Nanobody replacements against PqqD

The target was coenzyme PQQ synthesis protein D (PqqD) from Acidobacteriaceae, possibly a single domain of it: MLTGNTTVQRVSHTIDAEFQDSLIMLDPVRGKYLALNAVGRRIWQLLEEPTTVDRLSATLLMEFDVPPTTCLDETRQLLERLSALELLQIDSHG

The starting nanobody was: QVQLAESGGGLVQPGGSLRLSCSASGGDFRINYMGWYRQAPGKQRELVASILIYDDSYTNYADSVKGRFTISRDNVEKRVYLEMNNLKPEDTAVYYCNALGKRGDYWGQGTQVTVSS

In silico complex, binder last:
Amino acid sequence: MLTGNTTVQRVSHTIDAEFQDSLIMLDPVRGKYLALNAVGRRIWQLLEEPTTVDRLSATLLMEFDVPPTTCLDETRQLLERLSALELLQIDSHG
Amino acid sequence: QVQLAESGGGLVQPGGSLRLSCSASGGDFRINYMGWYRQAPGKQRELVASILIYDDSYTNYADSVKGRFTISRDNVEKRVYLEMNNLKPEDTAVYYCNALGKRGDYWGQGTQVTVSS
Repeated sequence: MLTGNTTVQRVSHTIDAEFQDSLIMLDPVRGKYLALNAVGRRIWQLLEEPTTVDRLSATLLMEFDVPPTTCLDETRQLLERLSALELLQIDSHG
Repeated sequence: QVQLAESGGGLVQPGGSLRLSCSASGGDFRINYMGWYRQAPGKQRELVASILIYDDSYTNYADSVKGRFTISRDNVEKRVYLEMNNLKPEDTAVYYCNALGKRGDYWGQGTQVTVSS
């Protein structure tokens, strides 16, 4: 489980395409794709550089009108899903 | 422009305590995240403690400082504290205050903490 101080960064090997407010990501290693909504697309953009879960959540709360606990929970859930798909680099402490 | 000023660093014996303070000034801004980082000579900067502020405060700590350090915020001022107890030589580092707000990512110049006999 990711904590608020966990450092995360996305991998760089996916091929990404924007579709309306969504992002479609192709993993050429696995030959599969993932579709993310507007919030997920923003999370993926923010993961280009190393950041912590707390810093990522703080940015999202400033940009989207969502309840704080919902934002924290859903951000963690997406990051855990990306990690399970091997699309995320995790460093418990930077 | 946000400006951060750290204070409270110094020389202390092992087992001692220090309280770091960081104040944010300048501009009309909202800060939703504040944190303390540290960097020892020859090492990478690492997160020590963070506080995420919205309706409630959410804190996180590096494993190496859990139970010894406490981050807190002044309710009426944009000021954050790091209470450091049971200090060890391994805690020797320059400690940096960090703030993340809508207009950017801000860092202080750092305050030296030295834990030595």

The site was a mostly helical surface with charged target residues Asp54 and Arg55 near nonpolar Ala58, Leu61, Met62, Pro68 and Leu72, plus loop residues Gly4 and Asn5. Nothing was measured: all structures and effects came from structure prediction. Numbering is sequential along each chain, not by an antibody scheme. Residues belong to the nanobody unless assigned to the target. Each mutant was made from and compared with the reference, the best design up to then.

Tyr54Leu + Asn98Tyr was disfavored by the calculation. In CDR2, Tyr54 had rested against target Leu61 and Pro68, while Asn98 in CDR3 had hydrogen-bonded to target Arg55. The mutant could not be placed reliably, and either replacement might have been responsible.

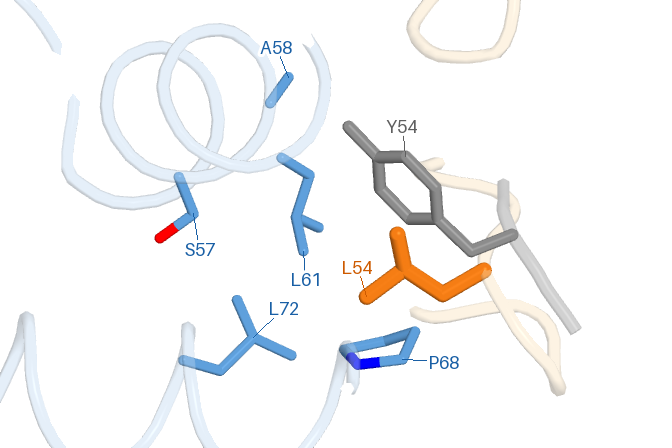
Tyr54Leu overlaid on the reference pose near target Leu61 and Pro68, with the old side chain gray, the new one orange and target residues blue. Each close-up shows one of several predicted models, with close polar atoms joined by dashes; the text counts only contacts that most of the models share.

Tyr58His + Asp105Glu left predicted affinity about level. Tyr58 in CDR2 had only grazed target Thr69, and Asp105 in CDR3 had formed a salt bridge with target Arg55. Glutamate retains the negative charge, but the uncertain pose left open whether the bridge survived.

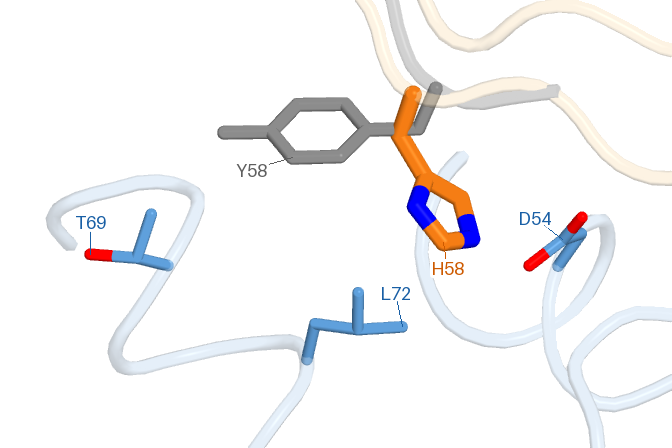
Tyr58His with target Asp54, Thr69 and Leu72.

Asn98Trp + Asp105Ser gave a predicted loss. It replaced both polar partners of target Arg55, one with a bulky ring and the other with a short, uncharged side chain. That plausibly left the arginine poorly paired, though no dependable pose emerged.

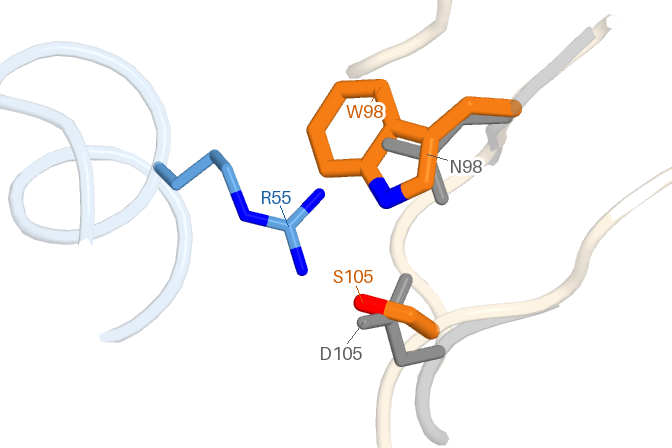
Asn98Trp + Asp105Ser overlaid on the reference pose beside target Arg55.

Asn32Gly + Tyr54Val was predicted to strengthen binding and became the reference. In CDR1, Asn32 had packed against target Met62, whereas glycine only brushed that residue and target Ala58. Val54 kept the contact with target Pro68 but not Leu61, and Arg30 now reached target Met62. Smaller side chains may have let the loops settle differently, but the two effects could not be separated.

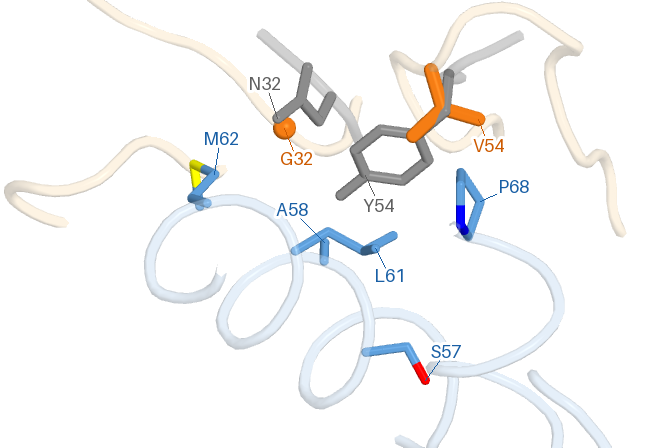
Asn32Gly + Tyr54Val with target Ala58, Leu61, Met62 and Pro68.

With Tyr58Glu + Asn98His, predicted affinity decreased sharply. In this reference, Tyr58 hydrogen-bonded to target Thr69 and lay against target Leu72, a nonpolar neighbor ill suited to a carboxylate. The Asn98 amide that bonded to target Arg55 was also gone, and the mutant had no reliable pose.

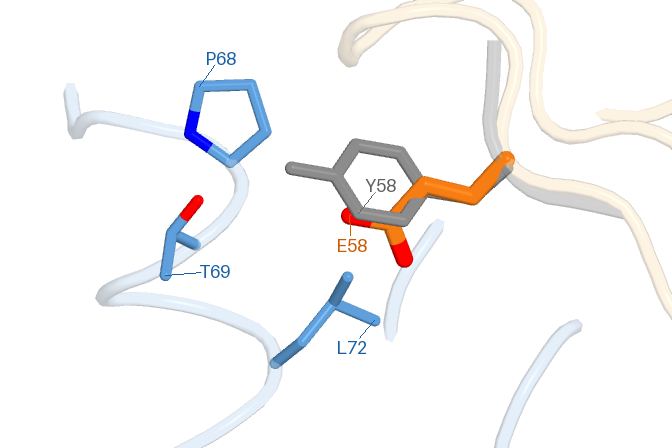
Tyr58Glu overlaid on the reference pose near target Pro68, Thr69 and Leu72.

Leu52Ile was favored by the calculation and was carried forward. This CDR2 leucine had touched target Asp54, Ala58 and Leu72; isoleucine kept Asp54 and Ala58 but gave up Leu72. The gain therefore did not come from added contacts. Branching nearer the backbone may have fitted the helix better.

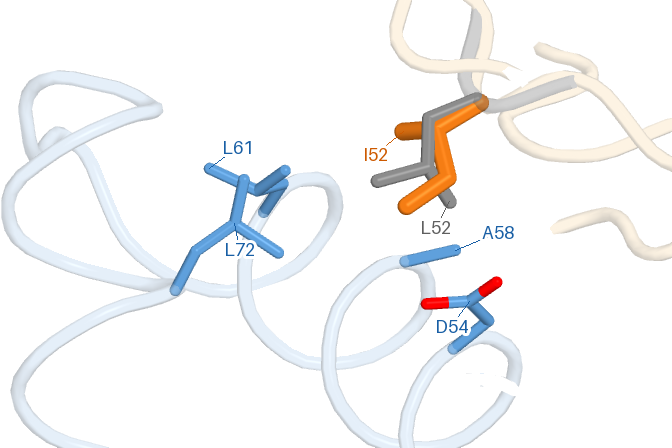
Leu52Ile with target Asp54, Ala58, Leu61 and Leu72.

Gly32His + Gly101Leu was predicted to bind more weakly. His32 pressed on target Met62, which Leu101 in CDR3 skimmed just as glycine had. Ser50 gained a hydrogen bond to target Asp54 and Asn60 met target Gly4, but Arg30 left target Met62 and Ile52 left target Ala58. The added bulk seemed to shift the interface at the expense of existing packing.

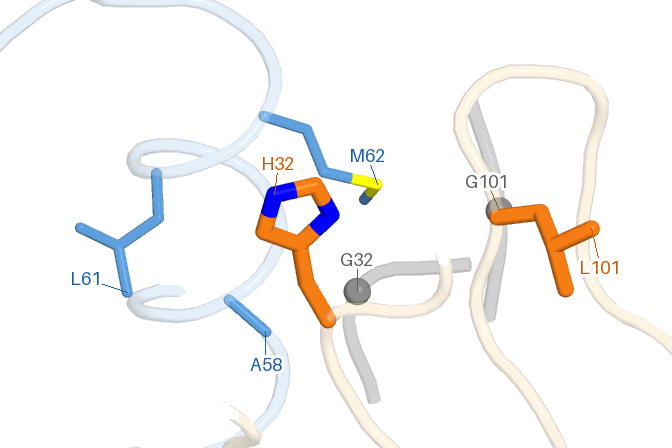
Gly32His + Gly101Leu with target Ala58, Leu61 and Met62.

Asn98Ile produced a large predicted loss, with no trustworthy pose. Isoleucine has no side-chain group to accept a hydrogen bond from target Arg55. This single replacement suggested that the small polar amide mattered, in keeping with the earlier losses that included tyrosine, tryptophan or histidine here.

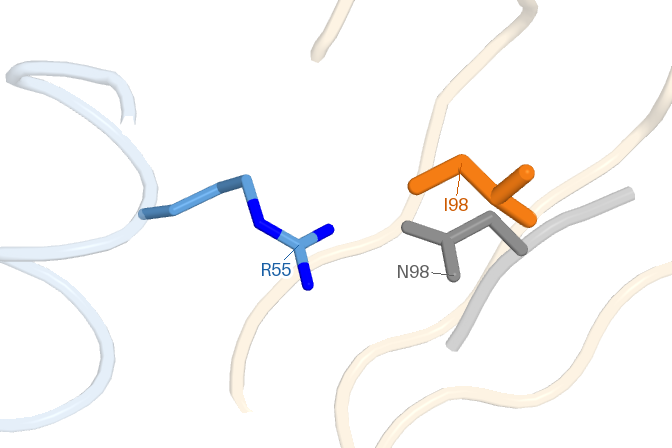
Asn98Ile beside target Arg55.

Gly32Ala was predicted to weaken binding. The added methyl group turned glancing contacts with target Ala58 and Met62 into real packing, but Lys102 in CDR3 lost its hold on target Met62. As with histidine, a side chain here apparently cost packing elsewhere, perhaps because the loop needed the space or flexibility of glycine.

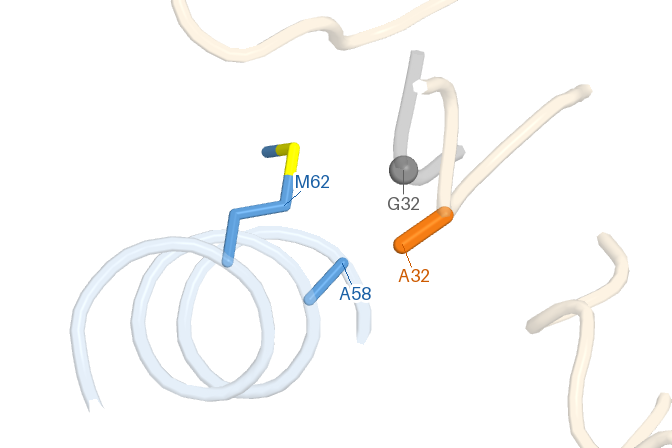
Gly32Ala with target Ala58 and Met62.

Ile31Met was strongly disfavored by the calculation. Both side chains made only marginal contact with target Met62, but neighboring Arg30 lost its packing there. Direct contacts hardly explained so large an effect; isoleucine may have helped to shape CDR1.

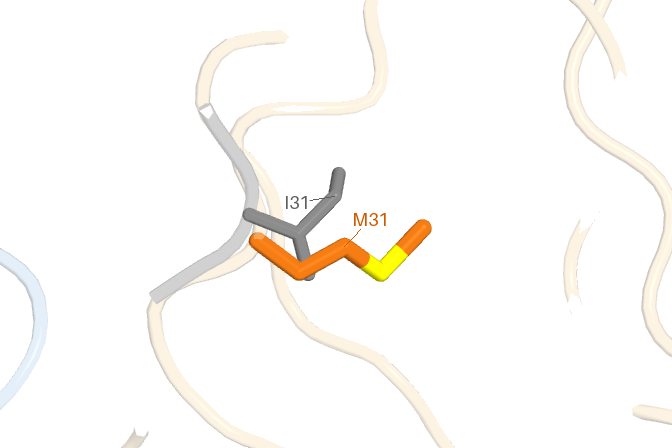
Ile31Met, with no target residue close enough to be drawn.

For Arg30Met + Ser57Gly, predicted affinity increased, and this mutant became the reference. Met30 packed on target Met62 as arginine had, offering an uncharged partner to a nonpolar side chain. Position 57 in CDR2 had no persistent target contact before or after. Val54 picked up target Leu61, while Lys102 slipped off target Met62. Either replacement could have supplied the gain.

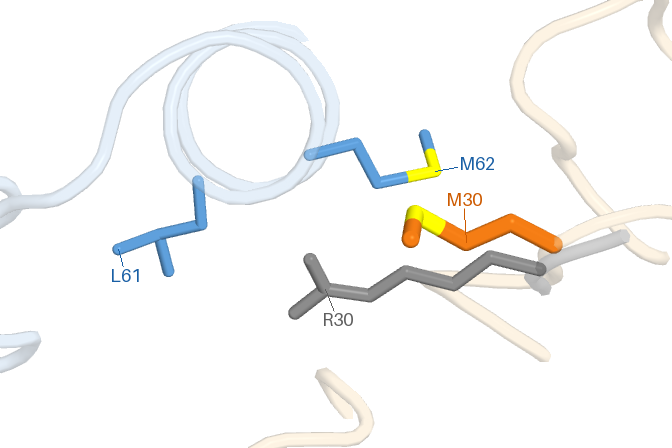
Arg30Met with target Leu61 and Met62.

Met30Trp brought a predicted loss. The indole scarcely reached target Met62, where methionine had packed. Renewed contact between Lys102 and that residue did not compensate, nor did a backbone hydrogen bond between Tyr61 and target Asn5. A flexible chain probably suited this spot better than a broad, rigid ring.

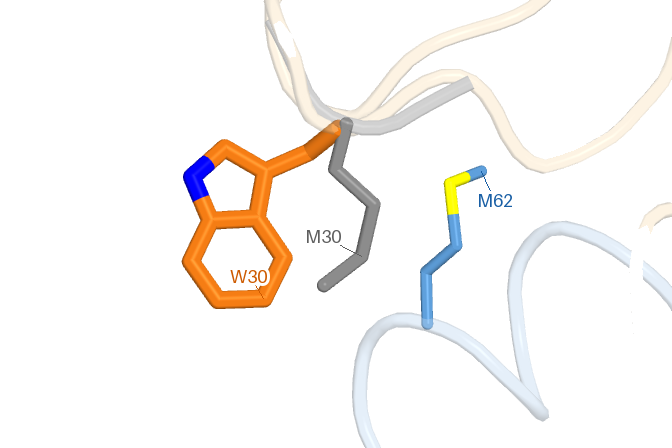
Met30Trp beside target Met62.

Ile31His + Ser50Lys was predicted to bind far more weakly. Ile31 had lain at the edge of target Met62, and Ser50 in CDR2 at the edge of target Asp54. Lysine might in principle pair with that aspartate, but no credible pose was found. Since Ile31 had already proved sensitive, the loss could not be assigned to lysine.

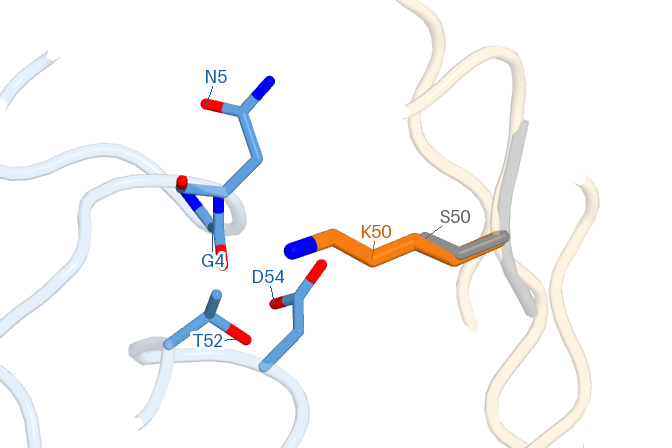
Ser50Lys overlaid on the reference pose near target Gly4, Asn5, Thr52 and Asp54.

Tyr33Phe + Gly101Ala made little difference to predicted binding and was not kept. Tyr33 in CDR1 had spanned target Asp54, Arg55 and Ala58; phenylalanine held all but Ala58. Ala101, like glycine, only grazed target Met62, and framework Tyr37 gained a hydrogen bond to target Arg55. The ring at position 33 seemed able to work without its hydroxyl.

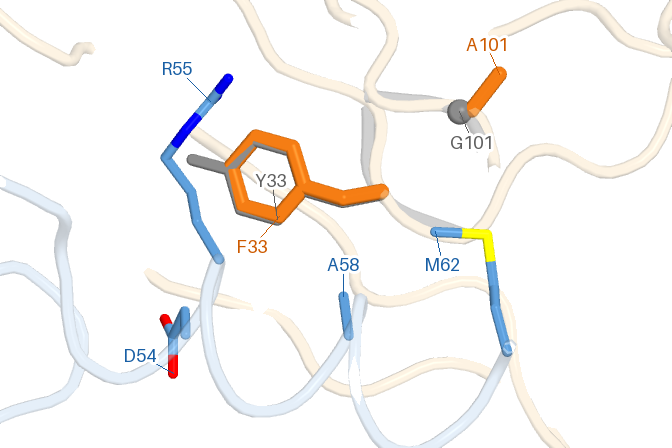
Tyr33Phe + Gly101Ala with target Asp54, Arg55, Ala58 and Met62.

Ile52Gln lowered predicted affinity steeply and left the pose unresolved. Isoleucine had sat against target Asp54 and Ala58. A polar amide would be costly to bury against the alanine methyl, so with the leucine comparison this pointed to a need for both nonpolar character and the proper shape.

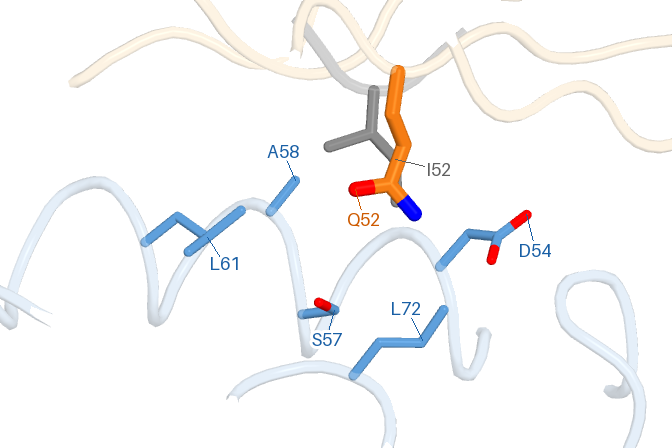
Ile52Gln with target Asp54, Ser57, Ala58, Leu61 and Leu72.

The calculation disfavored Tyr58Phe + Lys102Pro. Phe58 kept the tyrosine's packing on target Pro68 and Leu72 and added target Thr69, while Pro102 sat more firmly on target Met62 than lysine had. These contacts did not account for the loss. The missing hydroxyl or a proline constraint on CDR3 might have.

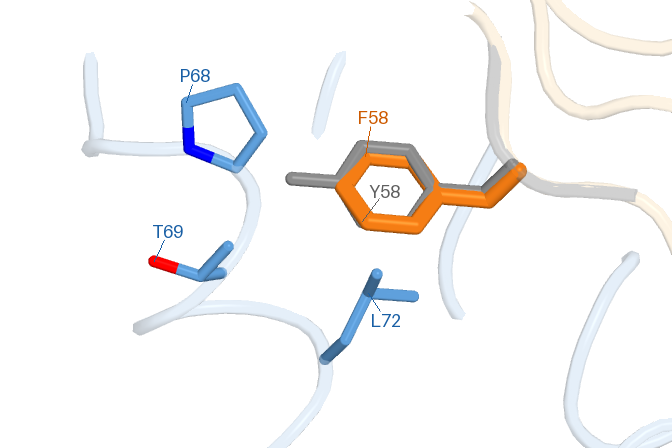
Tyr58Phe with target Pro68, Thr69 and Leu72.

Asp55Tyr was predicted to weaken binding. This CDR2 aspartate had only brushed target Pro68, whereas tyrosine covered both it and target Leu72. However, Val54 shifted from target Pro68 to Ala58, and Tyr58 lost target Leu72. Although the backbone bond from Tyr61 to target Asn5 returned, the new ring appeared mainly to displace its neighbors.

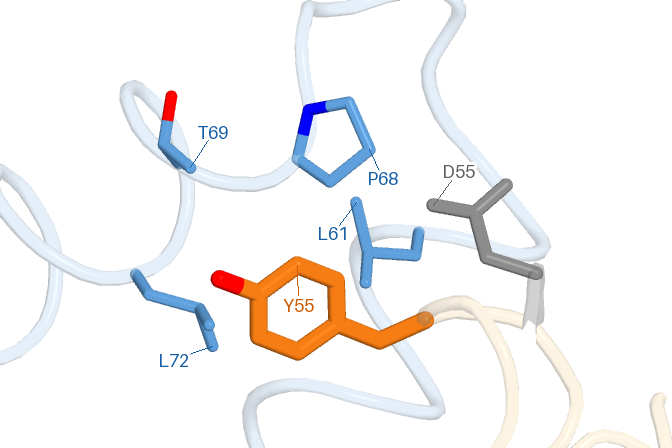
Asp55Tyr, with the reference nanobody overlaid on the new pose, near target Leu61, Pro68, Thr69 and Leu72.

Asp55Glu + Lys102Arg was roughly neutral in the calculation, so the reference stayed. Glu55 lacked even the aspartate's slight touch on target Pro68. Arg102 went beyond the lysine's light contact, packing on target Met62 and hydrogen-bonding to its backbone, but Val54 lost target Leu61. These changes may have offset one another.

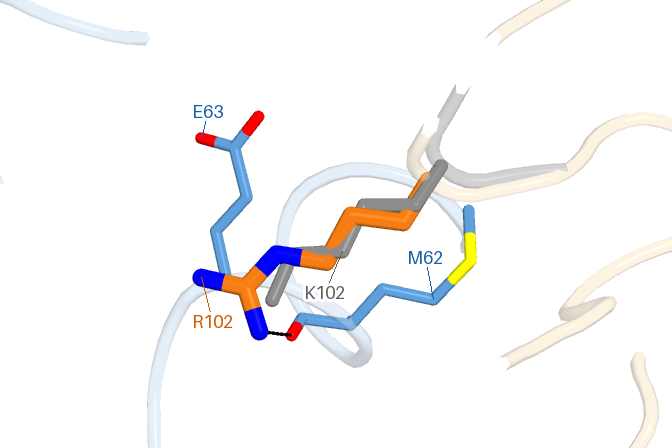
Lys102Arg with target Met62 and Glu63.

Phe29Asp + Asp56Pro gave a predicted gain and was adopted. Neither position, in CDR1 and CDR2 respectively, contacted the target steadily before or after. Tyr61 regained its backbone bond to target Asn5, and Val54 lost target Leu61. The contacts offered no clear explanation; an indirect effect, such as proline stiffening CDR2, was possible.

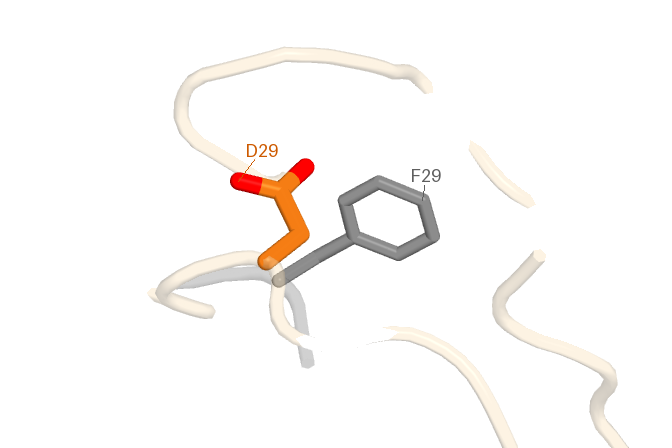
Phe29Asp, with no target residue close enough to be drawn.

This mutant was the best overall, carrying Phe29Asp + Arg30Met + Asn32Gly + Leu52Ile + Tyr54Val + Asp56Pro + Ser57Gly. It was predicted to bind much more tightly than the starting design, with moderate confidence in the modelled interface. Its sequence was: QVQLAESGGGLVQPGGSLRLSCSASGGDDMIGYMGWYRQAPGKQRELVASIIIVDPGYTNYADSVKGRFTISRDNVEKRVYLEMNNLKPEDTAVYYCNALGKRGDYWGQGTQVTVSS

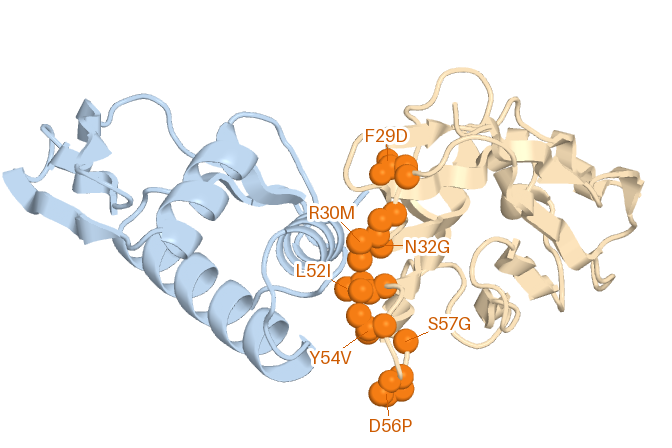
The whole final complex, with the target pale blue, the nanobody pale orange and side chains differing from the start as orange spheres.

Overall, the predictions favored polar partners for the target's charged residues and compact nonpolar packing beside them. Target Arg55 took hydrogen bonds from Asn98 and Tyr37, a salt bridge from Asp105 and packing from Leu100, and the small amide at 98 was especially worth keeping. Target Asp54 bonded to Asn60, and both it and target Ala58 were covered by Ile52 and an aromatic ring at 33. Target Met62 was met by flexible Met30 and Lys102, with glycine preferred at 32. Val54 and Tyr58 covered target Pro68 and Leu72 respectively, while framework Leu47 and the Tyr61 backbone held target Asn5.

The predictions argued against nonpolar or bulky residues at 98, a polar residue at 52, added bulk at 32, large rings at 30 or 55, and replacing Ile31. A new contact was generally not favored when it came at the expense of a neighbor's packing.